Client: The target is a YdhG-like domain-containing protein from Bacteroidota.

Target sequence: MEALENYYLNKTEPNQSCLLALRSIILNQDKDINETQKWGMPCFCYKKKIFCYLWTNKKTNEPYILMVEGKLLDFPELEEGDRKKMKVLKVNPNQDLPIKTIETILQKALEFYRI

Starting antibody Fv: VH: EVQLVESGGGLVQPGGSLRLSCAASGFSFFMYDMNWVRQAPGKGLEWVGEILIKGFGYTTHYAESVKGRFTISRDDSKNSLYLQMNSLKTEDTAVYYCARLPKPGIVSRKEREKPQPWGQGTTVTVSS VL: DIVMTQTPLSLSVTPGQPASISCKSSQSLLDSRGFTNLNWVLQKPGQSPQRLIYEASNRSSGVPDRFSGSGSGTDFTLKISRVEAEDVGVYYCMQLRYLITFGQGTKLEIK

This is the structural model for those sequences.
Amino acid sequence: MEALENYYLNKTEPNQSCLLALRSIILNQDKDINETQKWGMPCFCYKKKIFCYLWTNKKTNEPYILMVEGKLLDFPELEEGDRKKMKVLKVNPNQDLPIKTIETILQKALEFYRI
Amino acid sequence: EVQLVESGGGLVQPGGSLRLSCAASGFSFFMYDMNWVRQAPGKGLEWVGEILIKGFGYTTHYAESVKGRFTISRDDSKNSLYLQMNSLKTEDTAVYYCARLPKPGIVSRKEREKPQPWGQGTTVTVSS
Amino acid sequence: DIVMTQTPLSLSVTPGQPASISCKSSQSLLDSRGFTNLNWVLQKPGQSPQRLIYEASNRSSGVPDRFSGSGSGTDFTLKISRVEAEDVGVYYCMQLRYLITFGQGTKLEIK
């Protein structure tokens, strides 16, 4: 609660504004999504299962969404990076958010949690 | 212990202006969309408008009855919400409340479960 | 704007008896993500409004279980199983799917 609020509070612009918008977008995808924290960073669960994380790149502080079941998703916007299972959705904080694309990816991912 | 304290109400003539303030404490103000709601004497509640968080550009929306005359603003560094009222009319006479009014899908379920207190209100009287 | 219509506009109830308030919206308040965007608010005499029910059927913290909300889509009901003297006030339904609008209010009095 306070740790999550401090996570967002301690970000600089434009990263803070972007993270707040992404948080609202993620929470809006399904009534059963809840925010908690892992390792001091935002973690979003579908019911009791971790669905994604909302983090920042350590060097650039730029936001990204880390999709837990990324291996089940085939979108050009998702990067495999360093993991076989998870995929990264980078979000450019200096541009208008591609809300429809983000929501499409999130909704597709949720299909695997609703089964 | 969420607290919202409105101030700035008073007596003003038609056509006049008035600026209301709302001091927020006990929560992370910058993470919440904020609202003004009013209640004319002996009448029901009427939503006046909202201002979104900075992540959505502090976008504002207004009820048709006040659009063009009222301006909502916020200062997240001061945990403060404002309502600038111009071209006041007698029908603007009301108690004005500030409130969070969290929408589903904007804040977490845990936060929506908590009590959502309103301020005590500040009275605006528009009279000749 | 979504019009919220409450019935009745006034209730006079003997203590211990049930009360029921209806609220109808001009458009569905159930969105595509599963949220039901309907709250019930009570304003006791001389006090600021307070939320009783959120998302149609969930009681706010500290609200007695004699209060219950139900309904979906466009038709909603607030029920009080046994009215007590402290329940006096004006009850509003309120939609949050679009720009917020309130019902006209239902004044509850004790006989």

Consultant: All structures and effects on binding discussed here are computed predictions, not measurements.

Client: With each chain numbered sequentially, what does heavy-chain M31→Q do?

Consultant: It is predicted to weaken binding greatly. In the starting design, this CDR-H1 methionine rests against target E5, Y8, L20 and R23. With glutamine, no reliable binding arrangement emerges, which suggests that a polar amide cannot replace methionine's nonpolar packing.

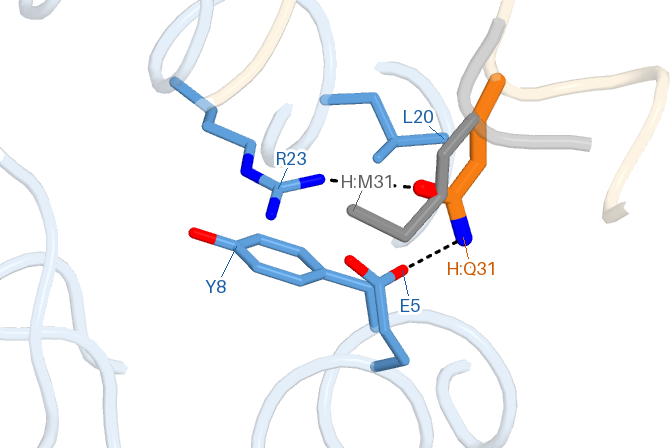
Heavy-chain M31→Q is shown with the old side chain gray, the new one orange, and target E5, Y8, L20 and R23 blue. The close-ups each come from a single predicted structure, whose polar contacts are dashed; some don't hold up in repeat predictions, and the text doesn't count them.

Client: What about heavy-chain S108→Y, in CDR-H3?

Consultant: Predicted affinity falls sharply, so the start remains the running best. Serine only grazes target R23, L27 and E35, and the tyrosine candidate cannot be placed with confidence. There may be too little room for a ring.

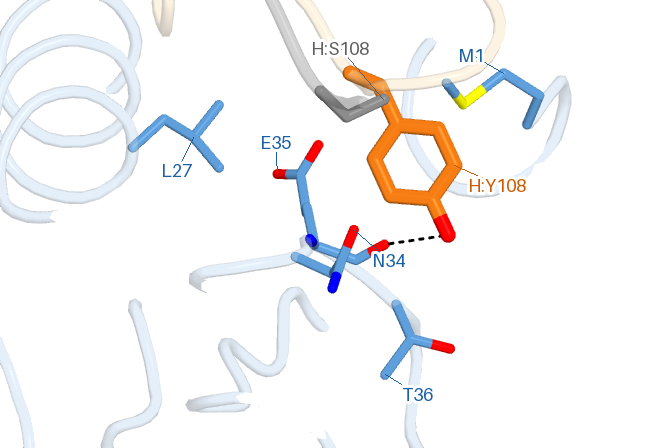
Heavy-chain S108→Y is drawn with target L27, N34, E35 and T36.

Client: And its neighbour, heavy-chain V107→I?

Consultant: This is a better predicted binder and becomes the running best. Valine brushes target L27, while the longer isoleucine also reaches R23. Elsewhere, heavy-chain F56 gains target I25 and heavy-chain R109 hydrogen-bonds to the target K31 backbone, though heavy-chain M31 and K54 give up some contacts. The benefit may come partly from this wider resettling.

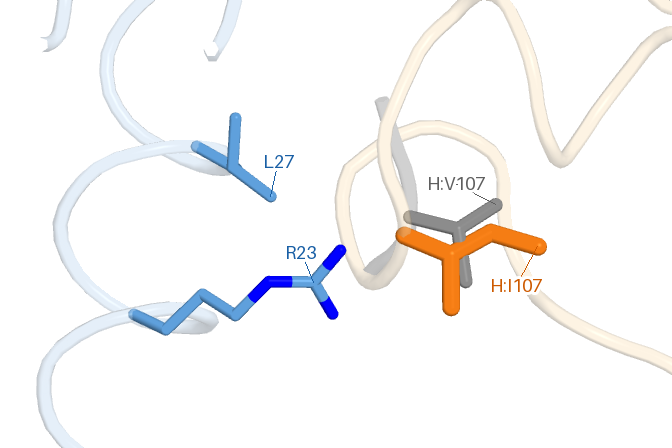
Heavy-chain V107→I appears beside target R23 and L27.

Client: How does heavy-chain F56→V fare on that background?

Consultant: It is a far poorer predicted binder. The CDR-H2 phenylalanine covers a largely nonpolar helical patch made of target A21, S24, I25 and I99. Valine is probably too short to span it, and the model finds no convincing complex.

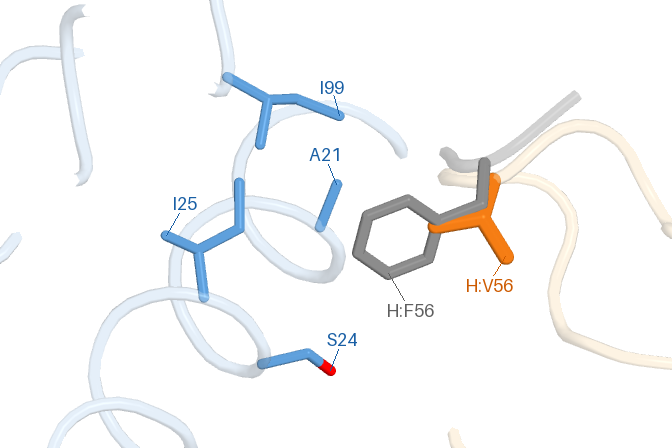
Heavy-chain F56→V is shown with target A21, S24, I25 and I99.

Client: What happens with light-chain F35→D?

Consultant: Binding is predicted to weaken severely. This CDR-L1 ring lies against target N28, D30 and K31, whereas the aspartate candidate has no dependable placement. Losing that broad surface and putting a negative charge near target D30 could both contribute.

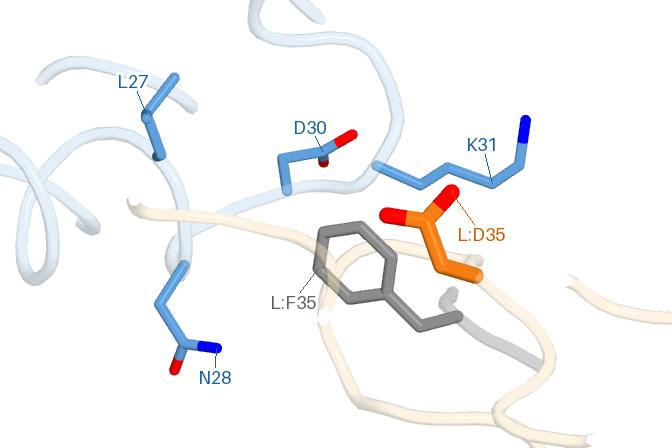
Light-chain F35→D is laid onto the earlier design's pose, beside target L27, N28, D30 and K31.

Client: And heavy-chain I106→T, in CDR-H3?

Consultant: Predicted affinity rises sharply, making this the running best. Isoleucine hydrogen-bonds through its backbone to target S24, while threonine makes only light contact with target R23, S24 and L27. Among other shifts, heavy-chain M31 regains target R23 and heavy-chain K54 recovers a hydrogen bond to target Q16. A smaller, more polar residue may sit more comfortably here, although its own contacts hardly explain so large a gain.

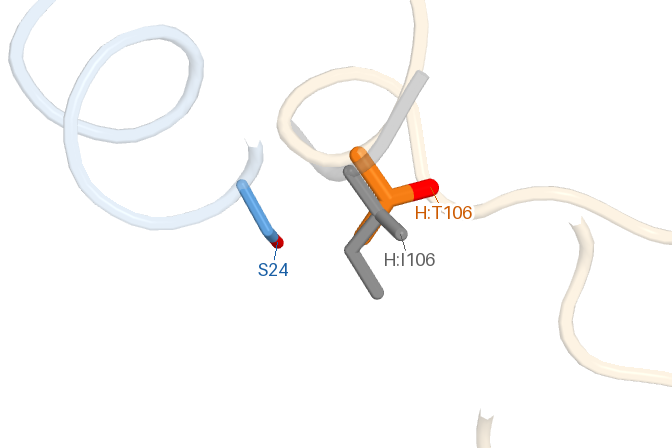
Heavy-chain I106→T appears next to target S24.

Client: What does heavy-chain F30→R do?

Consultant: It is predicted to strengthen binding and is carried forward. In CDR-H1, phenylalanine lies against target Y8, L9 and L20. Arginine keeps the L9 contact and adds a hydrogen bond to target Q16, which heavy-chain K54 stops making. Heavy-chain S28 and M31 also settle against target L9. This mixed surface plausibly suits a long nonpolar stem with a polar tip.

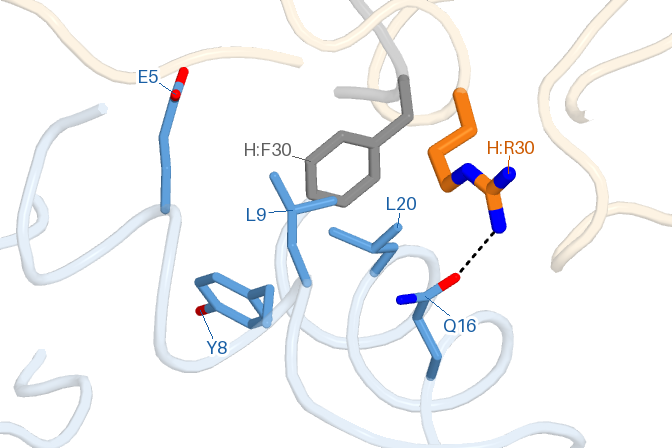
Heavy-chain F30→R is drawn with target E5, Y8, L9, Q16 and L20.

Client: How about heavy-chain I53→F, in CDR-H2?

Consultant: Predicted affinity falls, so isoleucine stays. It contacts target L20, and phenylalanine reaches both L20 and A21, but heavy-chain R30 loses its hydrogen bond to target Q16. The ring may gain its extra contact by disturbing the neighbouring loop's fit.

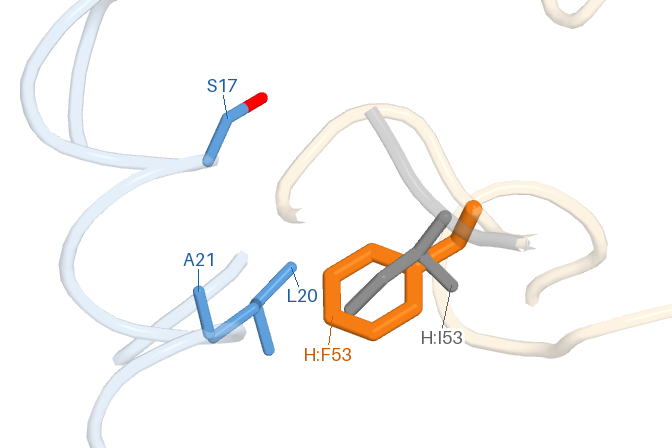
Heavy-chain I53→F is shown beside target S17, L20 and A21.

Client: And heavy-chain G55→W, in the same loop?

Consultant: That candidate is a much poorer predicted binder. Glycine skims target S17, A21 and L97, and with tryptophan the complex becomes uncertain. The loop probably passes too close to the target to accommodate such bulk.

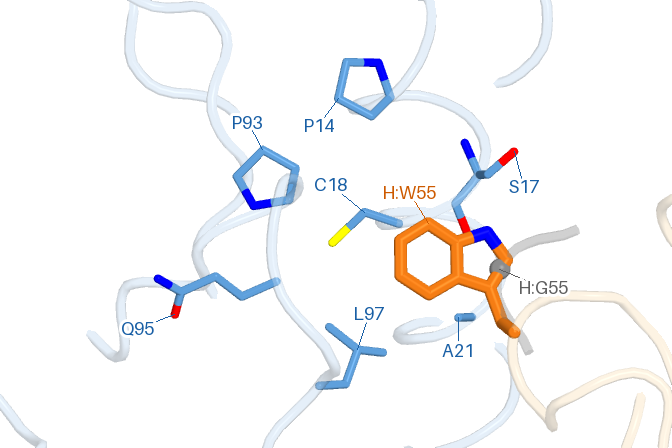
Heavy-chain G55→W appears with target residues including S17, C18, A21 and L97.

Client: What comes of reversing a charge with heavy-chain E113→K?

Consultant: Predicted affinity is essentially unchanged, and the running best keeps glutamate. Neither side chain makes a lasting target contact from this CDR-H3 position, which is probably why the charge matters so little.

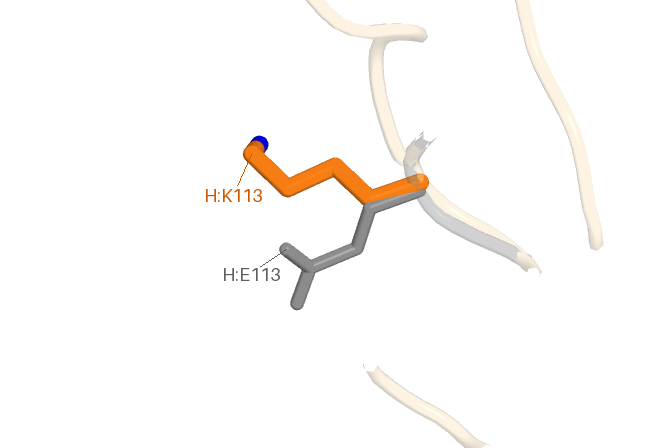
Heavy-chain E113→K is shown with no target residue near enough to draw.

Client: What about heavy-chain M31→H?

Consultant: It is predicted to weaken binding substantially. Methionine now nestles against target E5, L9 and L20. Histidine retains both leucines and hydrogen-bonds to E5, but neighbouring heavy-chain R30 trades target L9 and Q16 for a salt bridge with E13. Together with the glutamine result, this suggests that the site needs flexible, nonpolar packing that new polar bonds do not replace.

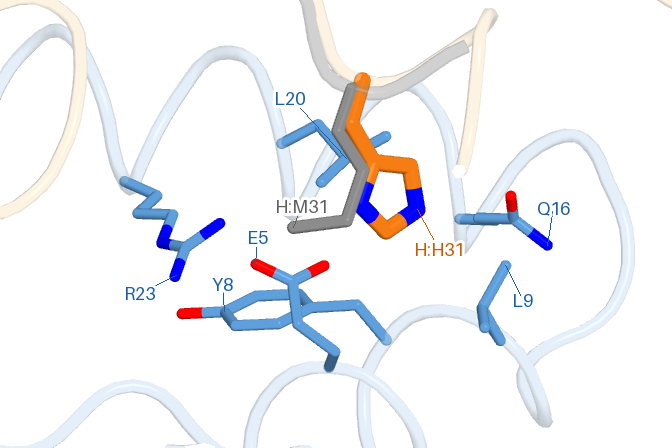
Heavy-chain M31→H is drawn among target E5, Y8, L9, Q16, L20 and R23.

Client: How does heavy-chain G55→A compare with the running best?

Consultant: It is a poorer predicted binder. Alanine turns glycine's glancing contacts into packing against target S17, L20 and A21. However, heavy-chain M31 loses target L20, and heavy-chain R30 loses its bond to target Q16. Even a methyl group seems enough to shift CDR-H1, though it costs less than tryptophan.

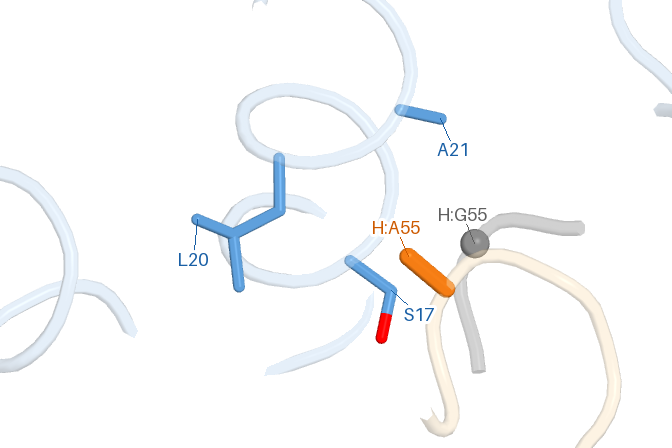
Heavy-chain G55→A appears beside target S17, L20 and A21.

Client: And heavy-chain T106→N?

Consultant: Predicted binding holds about level, so threonine stays. Asparagine replaces threonine's faint contacts with a hydrogen bond to target S24, and light-chain R33 gains one to target N28, without a clear net benefit. That fits a preference for a compact polar residue over isoleucine, with no particular bond required.

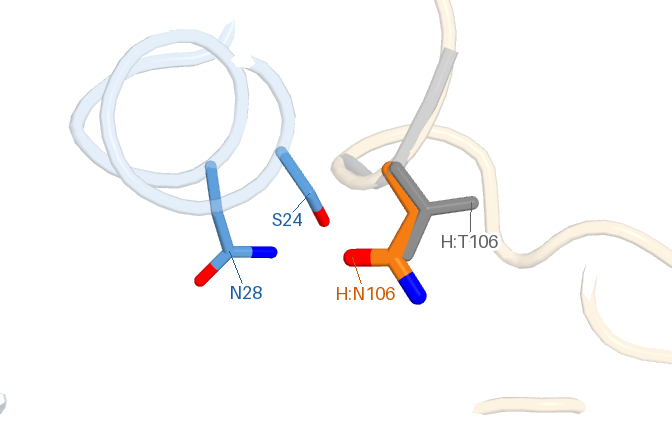
Heavy-chain T106→N is shown with target S24 and N28.

Client: What does light-chain R33→N do, in CDR-L1?

Consultant: It leaves predicted affinity about the same and is not carried forward. Arginine's salt bridge to target E103 and hydrogen bond to Q29 disappear. Asparagine still lies against target Q29 and bonds to the backbones of N28 and K31, so these shared contacts may matter more than the charge pair.

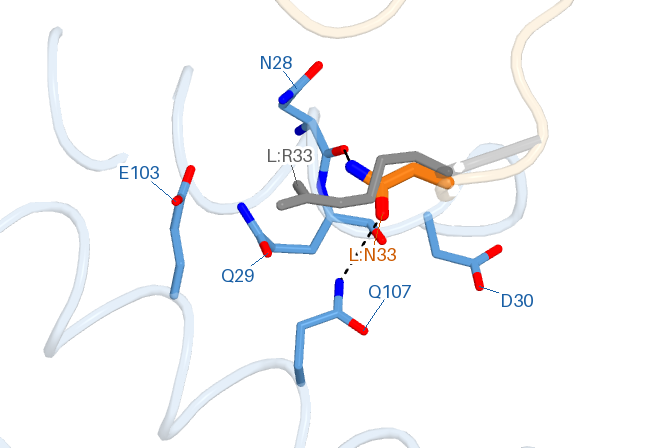
Light-chain R33→N is drawn with target N28, Q29, D30, E103 and Q107.

Client: How about heavy-chain G55→M?

Consultant: Predicted affinity falls steeply. Where glycine fits lightly against target S17, A21 and L97, methionine gives no trustworthy complex. As with alanine and tryptophan, lack of space is the likely cause, even for a flexible side chain.

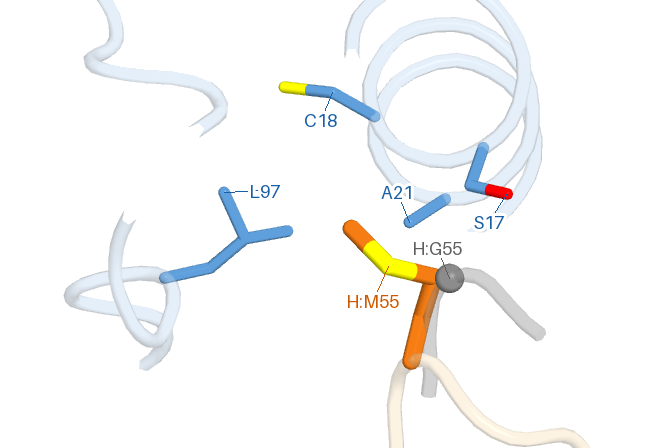
Heavy-chain G55→M appears with target S17, C18, A21 and L97.

Client: Which candidate comes out best overall?

Consultant: The one combining heavy-chain V107→I, I106→T and F30→R, a far better predicted binder than the start, with a confidently modelled interface.

Its sequence: VH: EVQLVESGGGLVQPGGSLRLSCAASGFSFRMYDMNWVRQAPGKGLEWVGEILIKGFGYTTHYAESVKGRFTISRDDSKNSLYLQMNSLKTEDTAVYYCARLPKPGTISRKEREKPQPWGQGTTVTVSS VL: DIVMTQTPLSLSVTPGQPASISCKSSQSLLDSRGFTNLNWVLQKPGQSPQRLIYEASNRSSGVPDRFSGSGSGTDFTLKISRVEAEDVGVYYCMQLRYLITFGQGTKLEIK

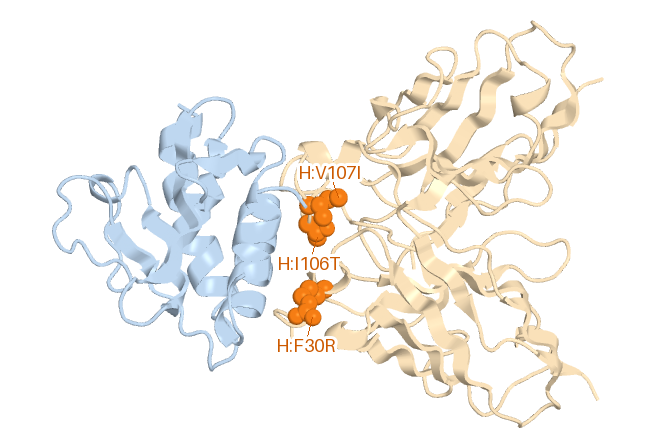
The whole final complex shows the target in pale blue, the binder in pale orange, and side chains that differ from the start as orange spheres.

Client: What does this target want from a binder?

Consultant: The predictions favor well-fitted nonpolar packing on its helices: heavy-chain M31 against target L9 and L20, heavy-chain I53 against target L20, and heavy-chain F56 across target A21, S24, I25 and I99. They also favor keeping the ring of light-chain F35 against target N28, D30 and K31.

Around that core, the heavy chain does best with arginine at 30 reaching target Q16, a compact polar residue at 106, and isoleucine at 107. Heavy-chain E111 pairs with target R23, and heavy-chain G105 shares a backbone hydrogen bond with target N28, though no candidate tests either. Light-chain 33 tolerates asparagine, and heavy-chain 113 tolerates lysine.

The predictions argue against polar replacements for heavy-chain M31, shrinking heavy-chain F56, or placing an acid at light-chain 35. They also favor keeping heavy-chain 55 as glycine and avoiding aromatic bulk at heavy-chain 53 and 108.